# Designing a minibinder for a Mailhella cysteine peptidase

The target is a transglutaminase-like cysteine peptidase from uncultured Mailhella sp.

Target sequence: MDLKKQQNWLSAMERNRKKPIFFDEKRFNSSTLWKDLKSRAAGRPLREQLNIVNRFWNLWPYRTDKEVYGKADYWAAPYEFLARSGDCEDYCIIKYYTLKELGVSVENMRIVVVRETIRNIGHAILAVYDGDDVYILDNLSDAVRPMERVRNYVPQFSVNEKHRWVHVKARR

Starting binder: QEIDVGLRVTKKGNGSYSFEAYLRPRGTRRSRIVTSRSMEELLKRLRKYLDDDDVEEVREAFREMLREEERR

A model of the two together, with the target as the first chain:
């Protein structure tokens, strides 16, 4: 399970390397949209950058991976998300690379696969670390929330470009 | 009290491994990081915070992570 998700992530990274988010796409003028997003977010405190980026991409249309790619679990590179939309992990990926381009260190970002415990479904969020604080960007919420306020998301697996993490739920 | 445990395995330059466990009680800001080059020493330290069944789950998770690292 986590091996398959790691493979999906590695594949998305490779596709983005070959065709980065700010590559000129005919349908999406990445220079124009990037310039607008950058002018709003660059140089701002991290919390403002997170709010701007989260809200910006959350306005992009949602589509299931099956609808778009004919697969239940496809991790889209940013250029694919721009062209065809996607689901929760795809929002995480484009937000990750957007923040990276704004200067957020990859060491401080993780895409986190979670179990959402109220509906018992899979979900994905972007976790951004600022010292001891951890903030959550979620396609289901325009508000950027601290991790401690999101009790119904149980982490299972996380990745960034440098590392992977396996998560376990334990009790005292 | 539920505890979120995040595990990482890092291969060092000499071919050995470093093991890390991040512990955060659900709904709190508090966290603790435990790191060791010995899996068994790390697991021993985790017994301060986790019961035996959970420590065994962590052991198995580390073993699986090592198998995946060796396949890469």
């Amino acid at each position: 399970m986590d091996l398959k998700k790691q493979q999906n992530w590695l594949s998305a990274m490779e596709r983005n390397r070959k065709k980065p988010i700010f590559f000129d796409e005919k349908r999406f003028n990445s220079s124009t949209l990037w310039k607008d997003l950058k002018s709003r977010a660059a140089g701002r405190p991290l919390r403002e950058q997170l709010n701007i980026v989260n809200r910006f991409w959350n306005l992009w249309p949602y589509r299931t991976d099956k609808e778009v790619y004919g697969k239940a679990d496809y991790w889209a590179a940013p250029y694919e998300f721009l062209a065809r939309s996607g689901d929760c992990e795809d929002y995480c990926i484009i937000k990750y690379y957007t923040l990276k381009e704004l200067g957020v260190s990859v060491e401080n970002m993780r895409i986190v696969v979670v179990r959402e415990t109220i509906r018992n479904i899979g979900h994905a969020i972007l976790a951004v670390y600022d010292g001891d604080d951890v903030y959550i960007l979620d396609n289901l919420s325009d508000a950027v929330r601290p991790m401690e306020r999101v009790r119904n998301y149980v982490p299972q697996f996380s990745v960034n470009e440098k590392h992977r993490w396996v998560h376990v739920k334990a009790r005292r | 009290q539920e505890i979120d445990v995040g595990l990482r395995v890092t291969k060092k330059g000499n071919g050995s491994y470093s093991f890390e466990a991040y512990l955060r009680p659900r709904g709190t800001r508090r966290s603790r990081i435990v790191t060791s080059r010995s899996m068994e020493e790390l697991l021993k330290r985790l017994r301060k915070y986790l019961d035996d069944d959970d420590v065994e789950e962590v052991r198995e998770a580390f073993r699986e992570m090592l198998r995946e690292e060796e396949r890469r």

Every structure and binding outcome here is a computer prediction, not a laboratory measurement.

## The binder's first strand and its surroundings

How would I3Q+R29E change the binder's engagement with the target?

Prediction: It weakens engagement sharply. On the binder's first strand, I3 packed against target A170 and shared a backbone hydrogen bond with it. Q3 pairs with V168 instead, in a shifted pose. In a binder loop, R29 formed a salt bridge with target D133 and lay against E148. E29 holds no steady contact, plausibly because those acids repel it.

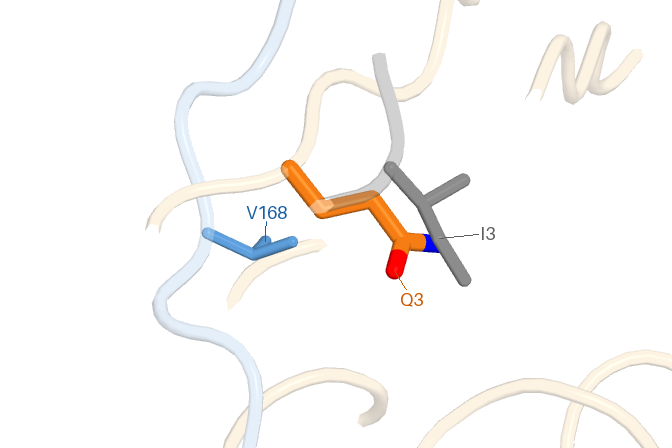
I3Q near target V168, designs superimposed, with the old side chain gray, the new one orange and target residues blue. Only one of the repeated predictions is pictured each time, with dashes for its possible hydrogen bonds; only those that persist from model to model count as bonds in the text.

Where should V5T+R72L rank for binding against the best design so far, still the starting binder?

Prediction: Far below it. Binder V5 packed against target V168 and paired with its backbone. T5 keeps the packing and hydrogen-bonds to H167 and V168, but the backbone pairing goes, as does binder E57's contact with V168. A polar threonine may suit this greasy spot poorly. At the binder's tail, L72 trades a repulsion from target R164 for packing on L3.

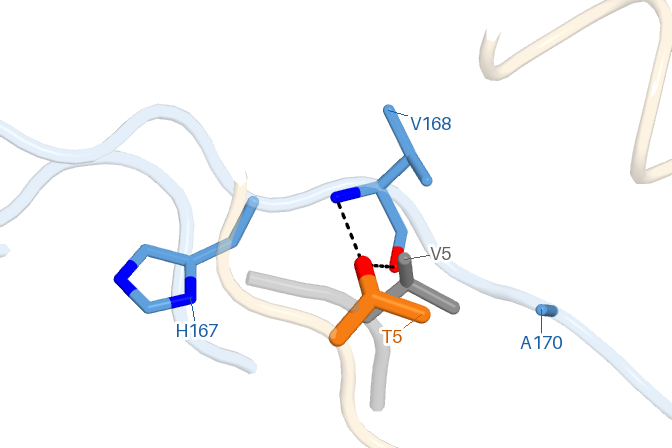
V5T with target H167, V168 and A170.

Does D4F+T28R bind more or less avidly than the best design so far?

Prediction: Much less avidly. Binder D4 rested against target P155, and loop residue T28 grazed E148. The mutant cannot be placed reliably on the target, so its new contacts are unknown. A phenyl ring may be too bulky beside P155.

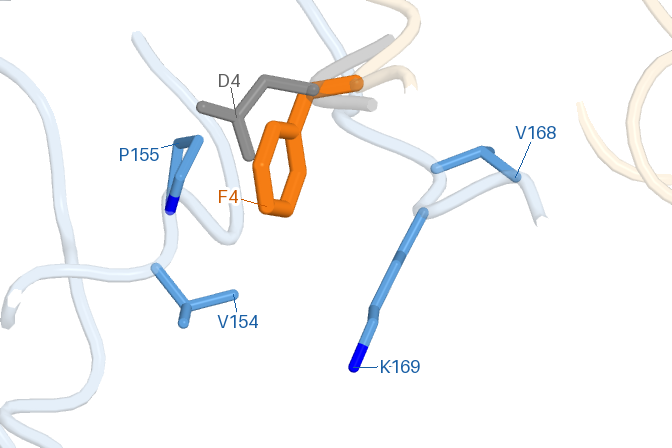
D4F with target V154, P155, V168 and K169.

Does G6L+T28E raise binding?

Prediction: It doesn't; it lowers it greatly. Binder G6 lay lightly against target V166 and H167, and no dependable binding arrangement emerges with leucine there. Leucine may crowd the paired strands, while E28 could bring a negative charge near target E148.

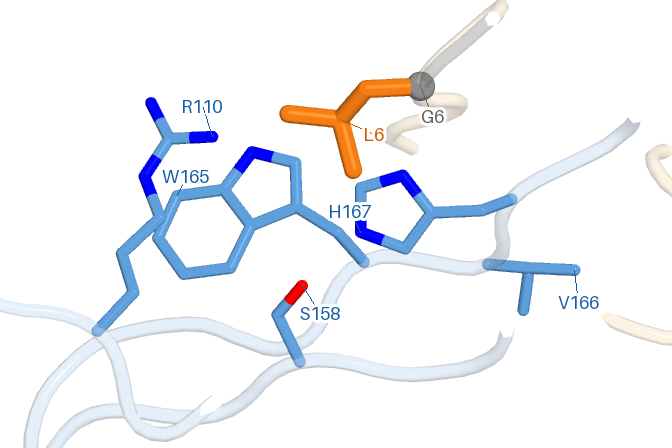
G6L with target R110, W165, V166 and H167, designs superimposed.

What would D4Y+L7Y do to engagement?

Prediction: It weakens it severely. Binder D4 sat against target P155, and L7 paired backbones with V166. With two tyrosines, the binder's placement becomes uncertain. Large rings may not fit along this strand, though either one could be responsible.

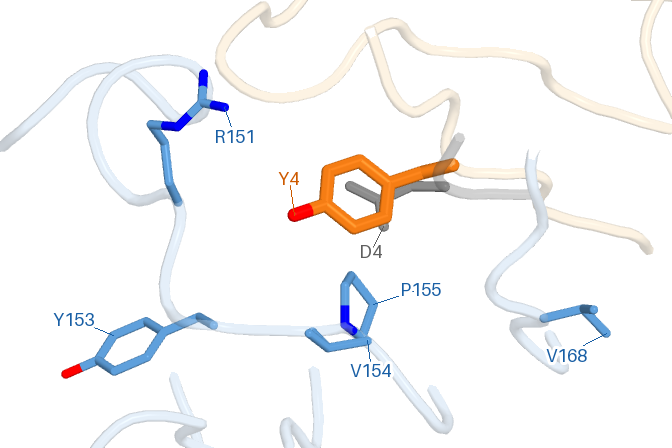
D4Y with target Y153, V154, P155 and V168, designs superimposed.

How should E2M+D51V+R72K rank against the best design so far?

Prediction: Far below it. Binder E2 formed salt bridges with target K169 and R171, loop residue D51 brushed R171, and R72 sat near the like-charged R164. The mutant has no convincing docked structure. Losing two acids beside a basic patch is a plausible cause, and K72 keeps the tail's positive charge.

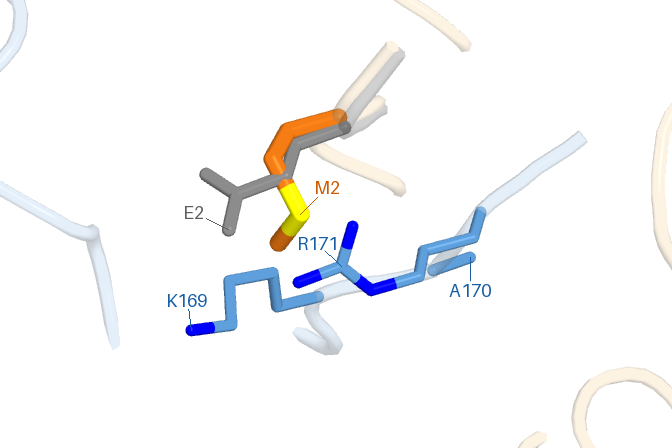
E2M with target K169, A170 and R171, designs superimposed.

## The binder's loops and second strand

Would R29K+Y49H+D51N bind less or more avidly than the best design so far?

Prediction: More avidly, and all three mutations are carried forward. Binder K29 preserves the salt bridge to target D133 and packs against both D133 and E148, so a positive charge still meets these acids. H49, in the first helix, and N51 only skim target R172 and R171, much as their predecessors did. Between them, binder L50 now packs against target A170. The gain cannot be assigned to one mutation.

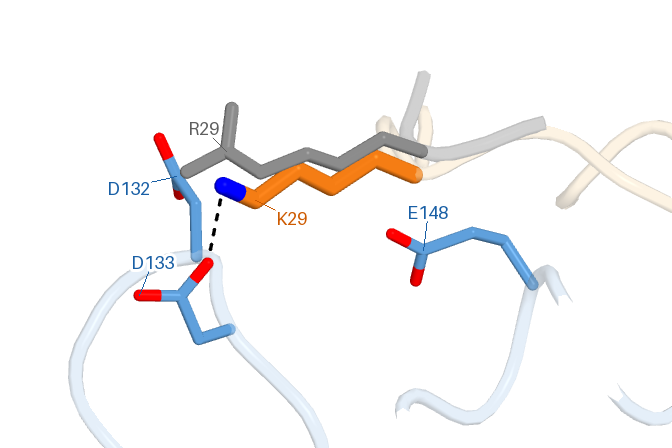
R29K with target D132, D133 and E148.

Does adding R24M+E68F improve binding?

Prediction: It doesn't; binding falls steeply. On the binder's second strand, R24 only grazed target M147. In the second helix, E68 formed a salt bridge with target R164 and packed against M1 and L3. No trustworthy pose remains. Phenylalanine cannot replace that charge pairing, which may be part of the cost.

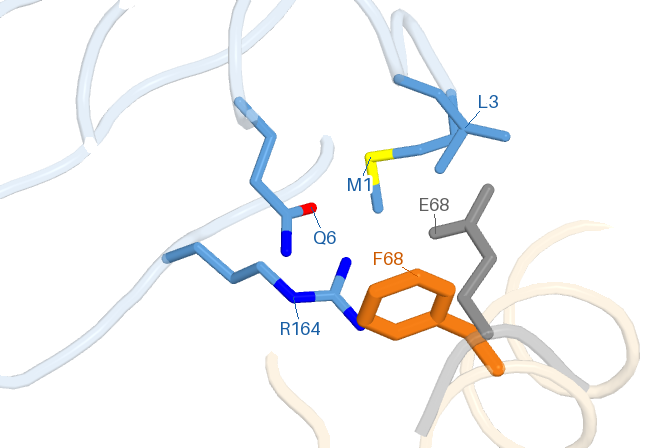
E68F with target M1, L3, Q6 and R164, designs superimposed.

## Along the paired strands

How would L7M+E64Q alter engagement?

Prediction: It weakens it greatly. Binder L7 paired with target V166, but M7 pairs with R164 and packs along R164, W165 and V166, two residues out of register. In the binder's second helix, E64 hardly reached target M1, whereas Q64 hydrogen-bonds to the L3 backbone and packs against L3 and Q6. These new contacts belong to a different pose and evidently do not compensate for the old one.

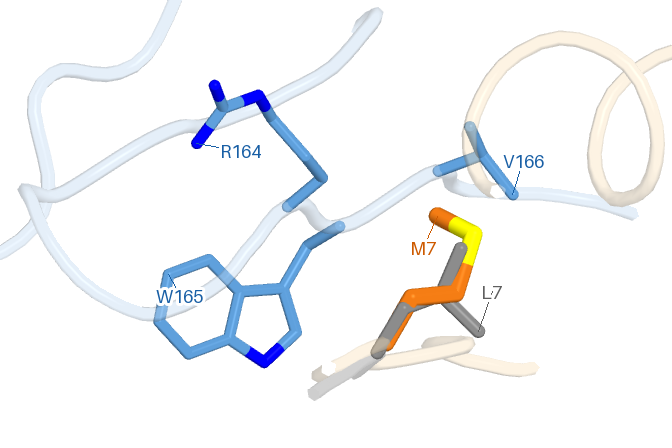
L7M with target R164, W165 and V166, designs superimposed.

Where does L7Q+G27R stand against the best design so far?

Prediction: Far below it. Binder Q7 keeps the backbone bond to target V166, but I3 and V5 stop packing against A170 and V168. Loop residue G27 lightly touched target E148 and R151. R27 now puts a positive charge near R151, and binder R26 loses its packing there. Binder D4, R24 and R26 gain polar contacts, which seemingly cannot offset the repulsion and lost packing.

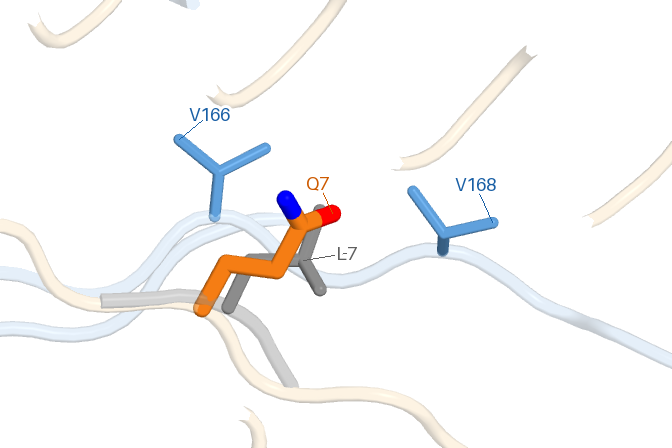
L7Q with target V166 and V168.

Is D4G+R26F+L50E a more or less avid binder than the best design so far?

Prediction: Far less avid. Binder D4 lay against target P155, R26 packed against R151 and hydrogen-bonded to its backbone, and L50 covered A170. The mutant finds no clear placement. Glycine may loosen the strand, phenylalanine lacks arginine's side-chain hydrogen bond donors, and glutamate puts charge at a nonpolar contact. Any of these could contribute.

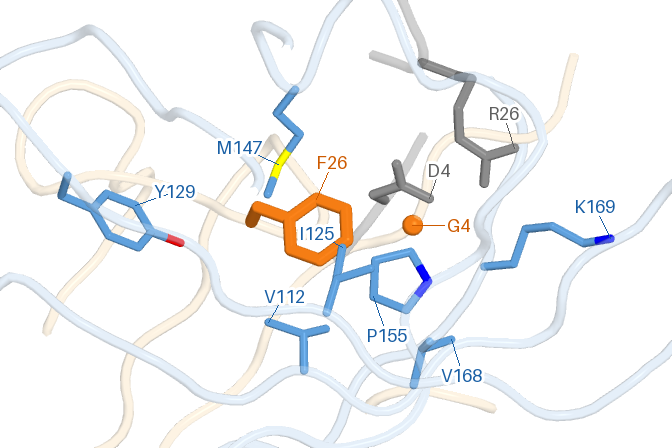
R26F and D4G with target Y129, M147, P155 and V168, designs superimposed.

## The binder's second helix and tail

Does E57R+R72Q raise binding?

Prediction: It does, and both mutations join the best design so far. Binder E57 packed against target V168, whereas R57 donates a hydrogen bond to the K169 backbone. Neutral Q72 removes the repulsion from target R164 and just brushes L3 and Q6. Binder N51 gains a backbone bond with target R171, although I3 loses its packing on A170. Charge relief may help, but it cannot guarantee a gain, since L72 also removed that charge in a much weaker mutant.

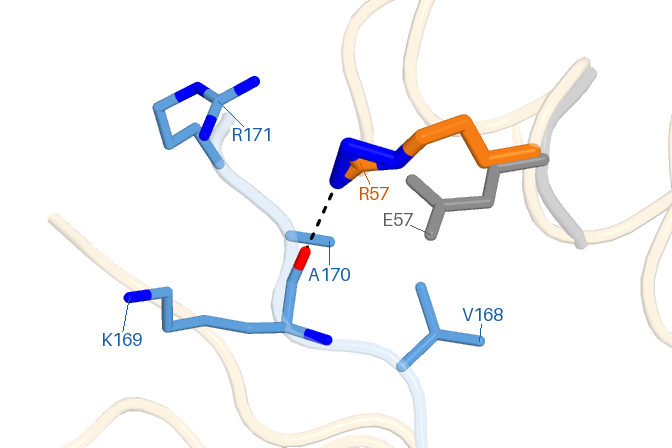
E57R with target V168, K169, A170 and R171.

How would K29A+E69Y+R71K change engagement?

Prediction: It weakens it sharply. Binder K29 and E69 formed salt bridges with target D133 and R164, respectively. A29 and Y69 make only glancing contacts, and K71 loses R71's faint touch on target L3. Binder R30 gains a salt bridge to target D132, apparently too little to replace the two that are gone.

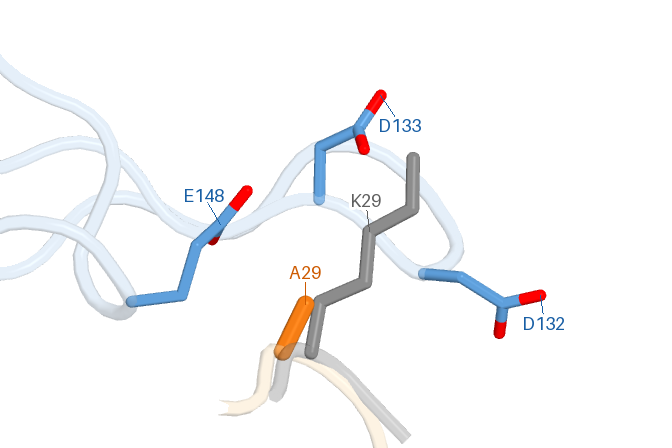
K29A with target D132, D133 and E148.

## The first strand and the loop after it

How should D4S+K12N rank against the best design so far?

Prediction: Far below it. Binder D4 by now only skimmed target P155 and V168. S4 instead grazes R110, W165, V166 and H167, and binder E2 loses its salt bridge to target K169. Neither K12 nor N12 holds a steady target contact. Mutants with large and small replacements for D4 have all fared badly, so bulk alone is an unlikely explanation. Its negative charge may matter near this basic target strand.

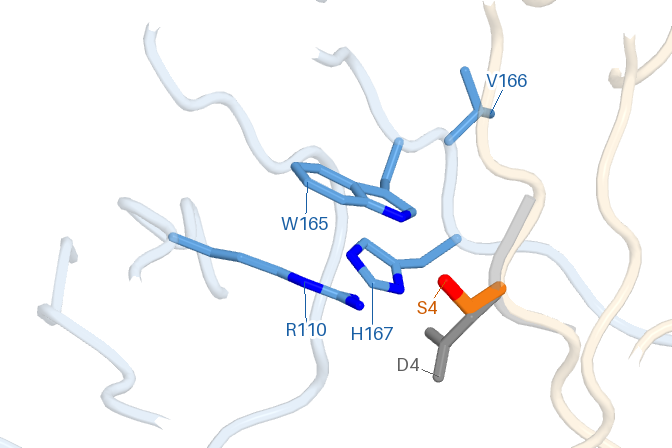
D4S with target R110, W165, V166 and H167, designs superimposed.

Would Q1A+L7F bind more or less avidly than the best design so far?

Prediction: Much less avidly. Binder Q1 brushed target residues A170 to R172, while A1 pairs backbones with A170. F7 leaves target V166 as its backbone partner for R164 and packs along R164, W165 and V166. As with M7, the pose changes and the strand slips by two residues. Leucine may help hold the original alignment, though it was never changed alone.

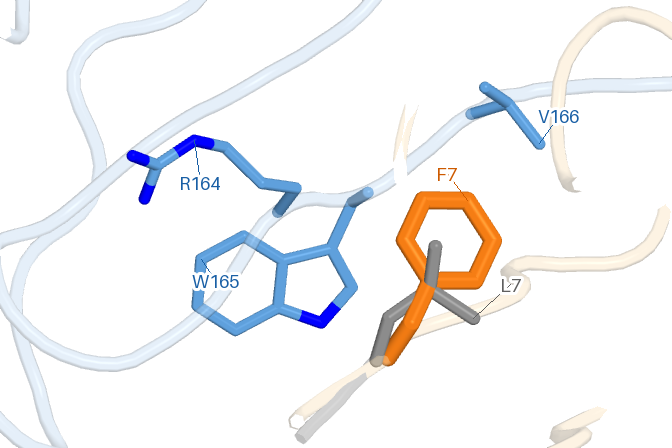
L7F with target R164, W165 and V166, designs superimposed.

Does G6S+N14D strengthen binding?

Prediction: It does, and both mutations are kept. Where binder G6 made only light contact, S6 hydrogen-bonds to target R110 and packs against W165 and H167. A small polar side chain may fit where leucine would crowd. Position 14, in a binder loop, has no steady target contact before or after. Elsewhere, binder R24 and S31 gain hydrogen bonds to target D132, R24 forms a salt bridge with E148, and R26 loses its packing on R151. Serine offers the more direct explanation, but its effect is not isolated.

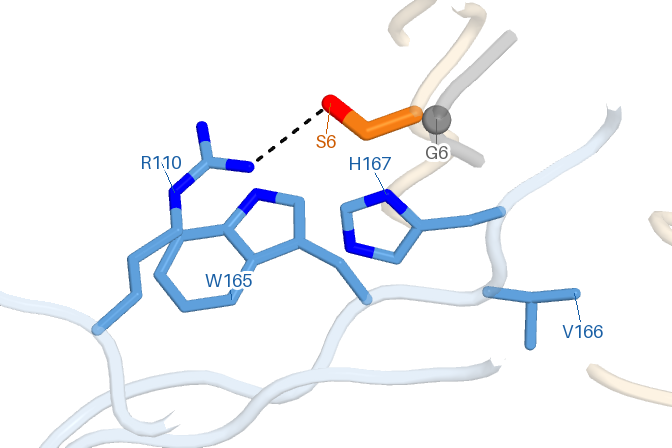
G6S with target R110, W165, V166 and H167.

## The whole interface

The best design overall carries G6S+N14D+R29K+Y49H+D51N+E57R+R72Q. It is predicted to bind far better than the starting binder, with a confidently modelled interface.

Final binder: QEIDVSLRVTKKGDGSYSFEAYLRPRGTKRSRIVTSRSMEELLKRLRKHLNDDDVERVREAFREMLREEERQ

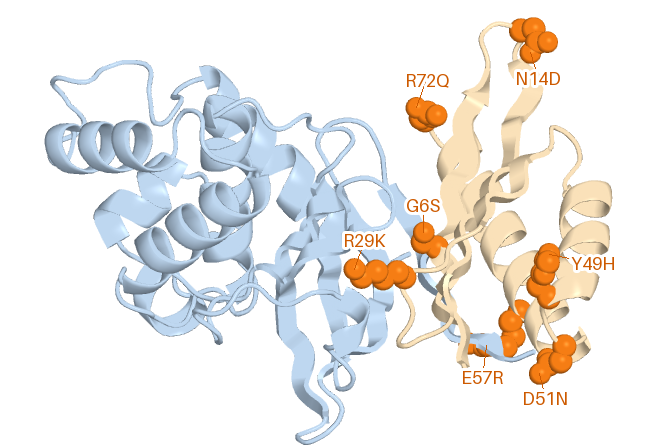
The final complex, with the target pale blue, the binder pale orange and side chains that differ from the start as orange spheres.

Because mutations always came in groups, the preference at any one position is an inference. The predictions favor a binder strand paired in register, with I3, V5 and L7 opposite target A170, V168 and V166. They favor keeping those three side chains hydrophobic and unchanged, with aspartate at 4, a small serine at 6 reaching target R110, and R8 against target H163 and W165. Binder L50 and M65 add nonpolar cover over target A170 and V166.

Around this core, the predictions favor complementary charges: acidic binder E2 for target K169, acidic E68 and E69 for R164, and basic R24 and K29 for E148 and D133. Binder R26, N51, D54 and R57 add hydrogen bonds to the target's backbone, and a neutral glutamine suits position 72.

They disfavor bulky substitutions along the first strand, shifts in its register, the loss of salt bridges, and like charges placed beside target D133, E148 or R151.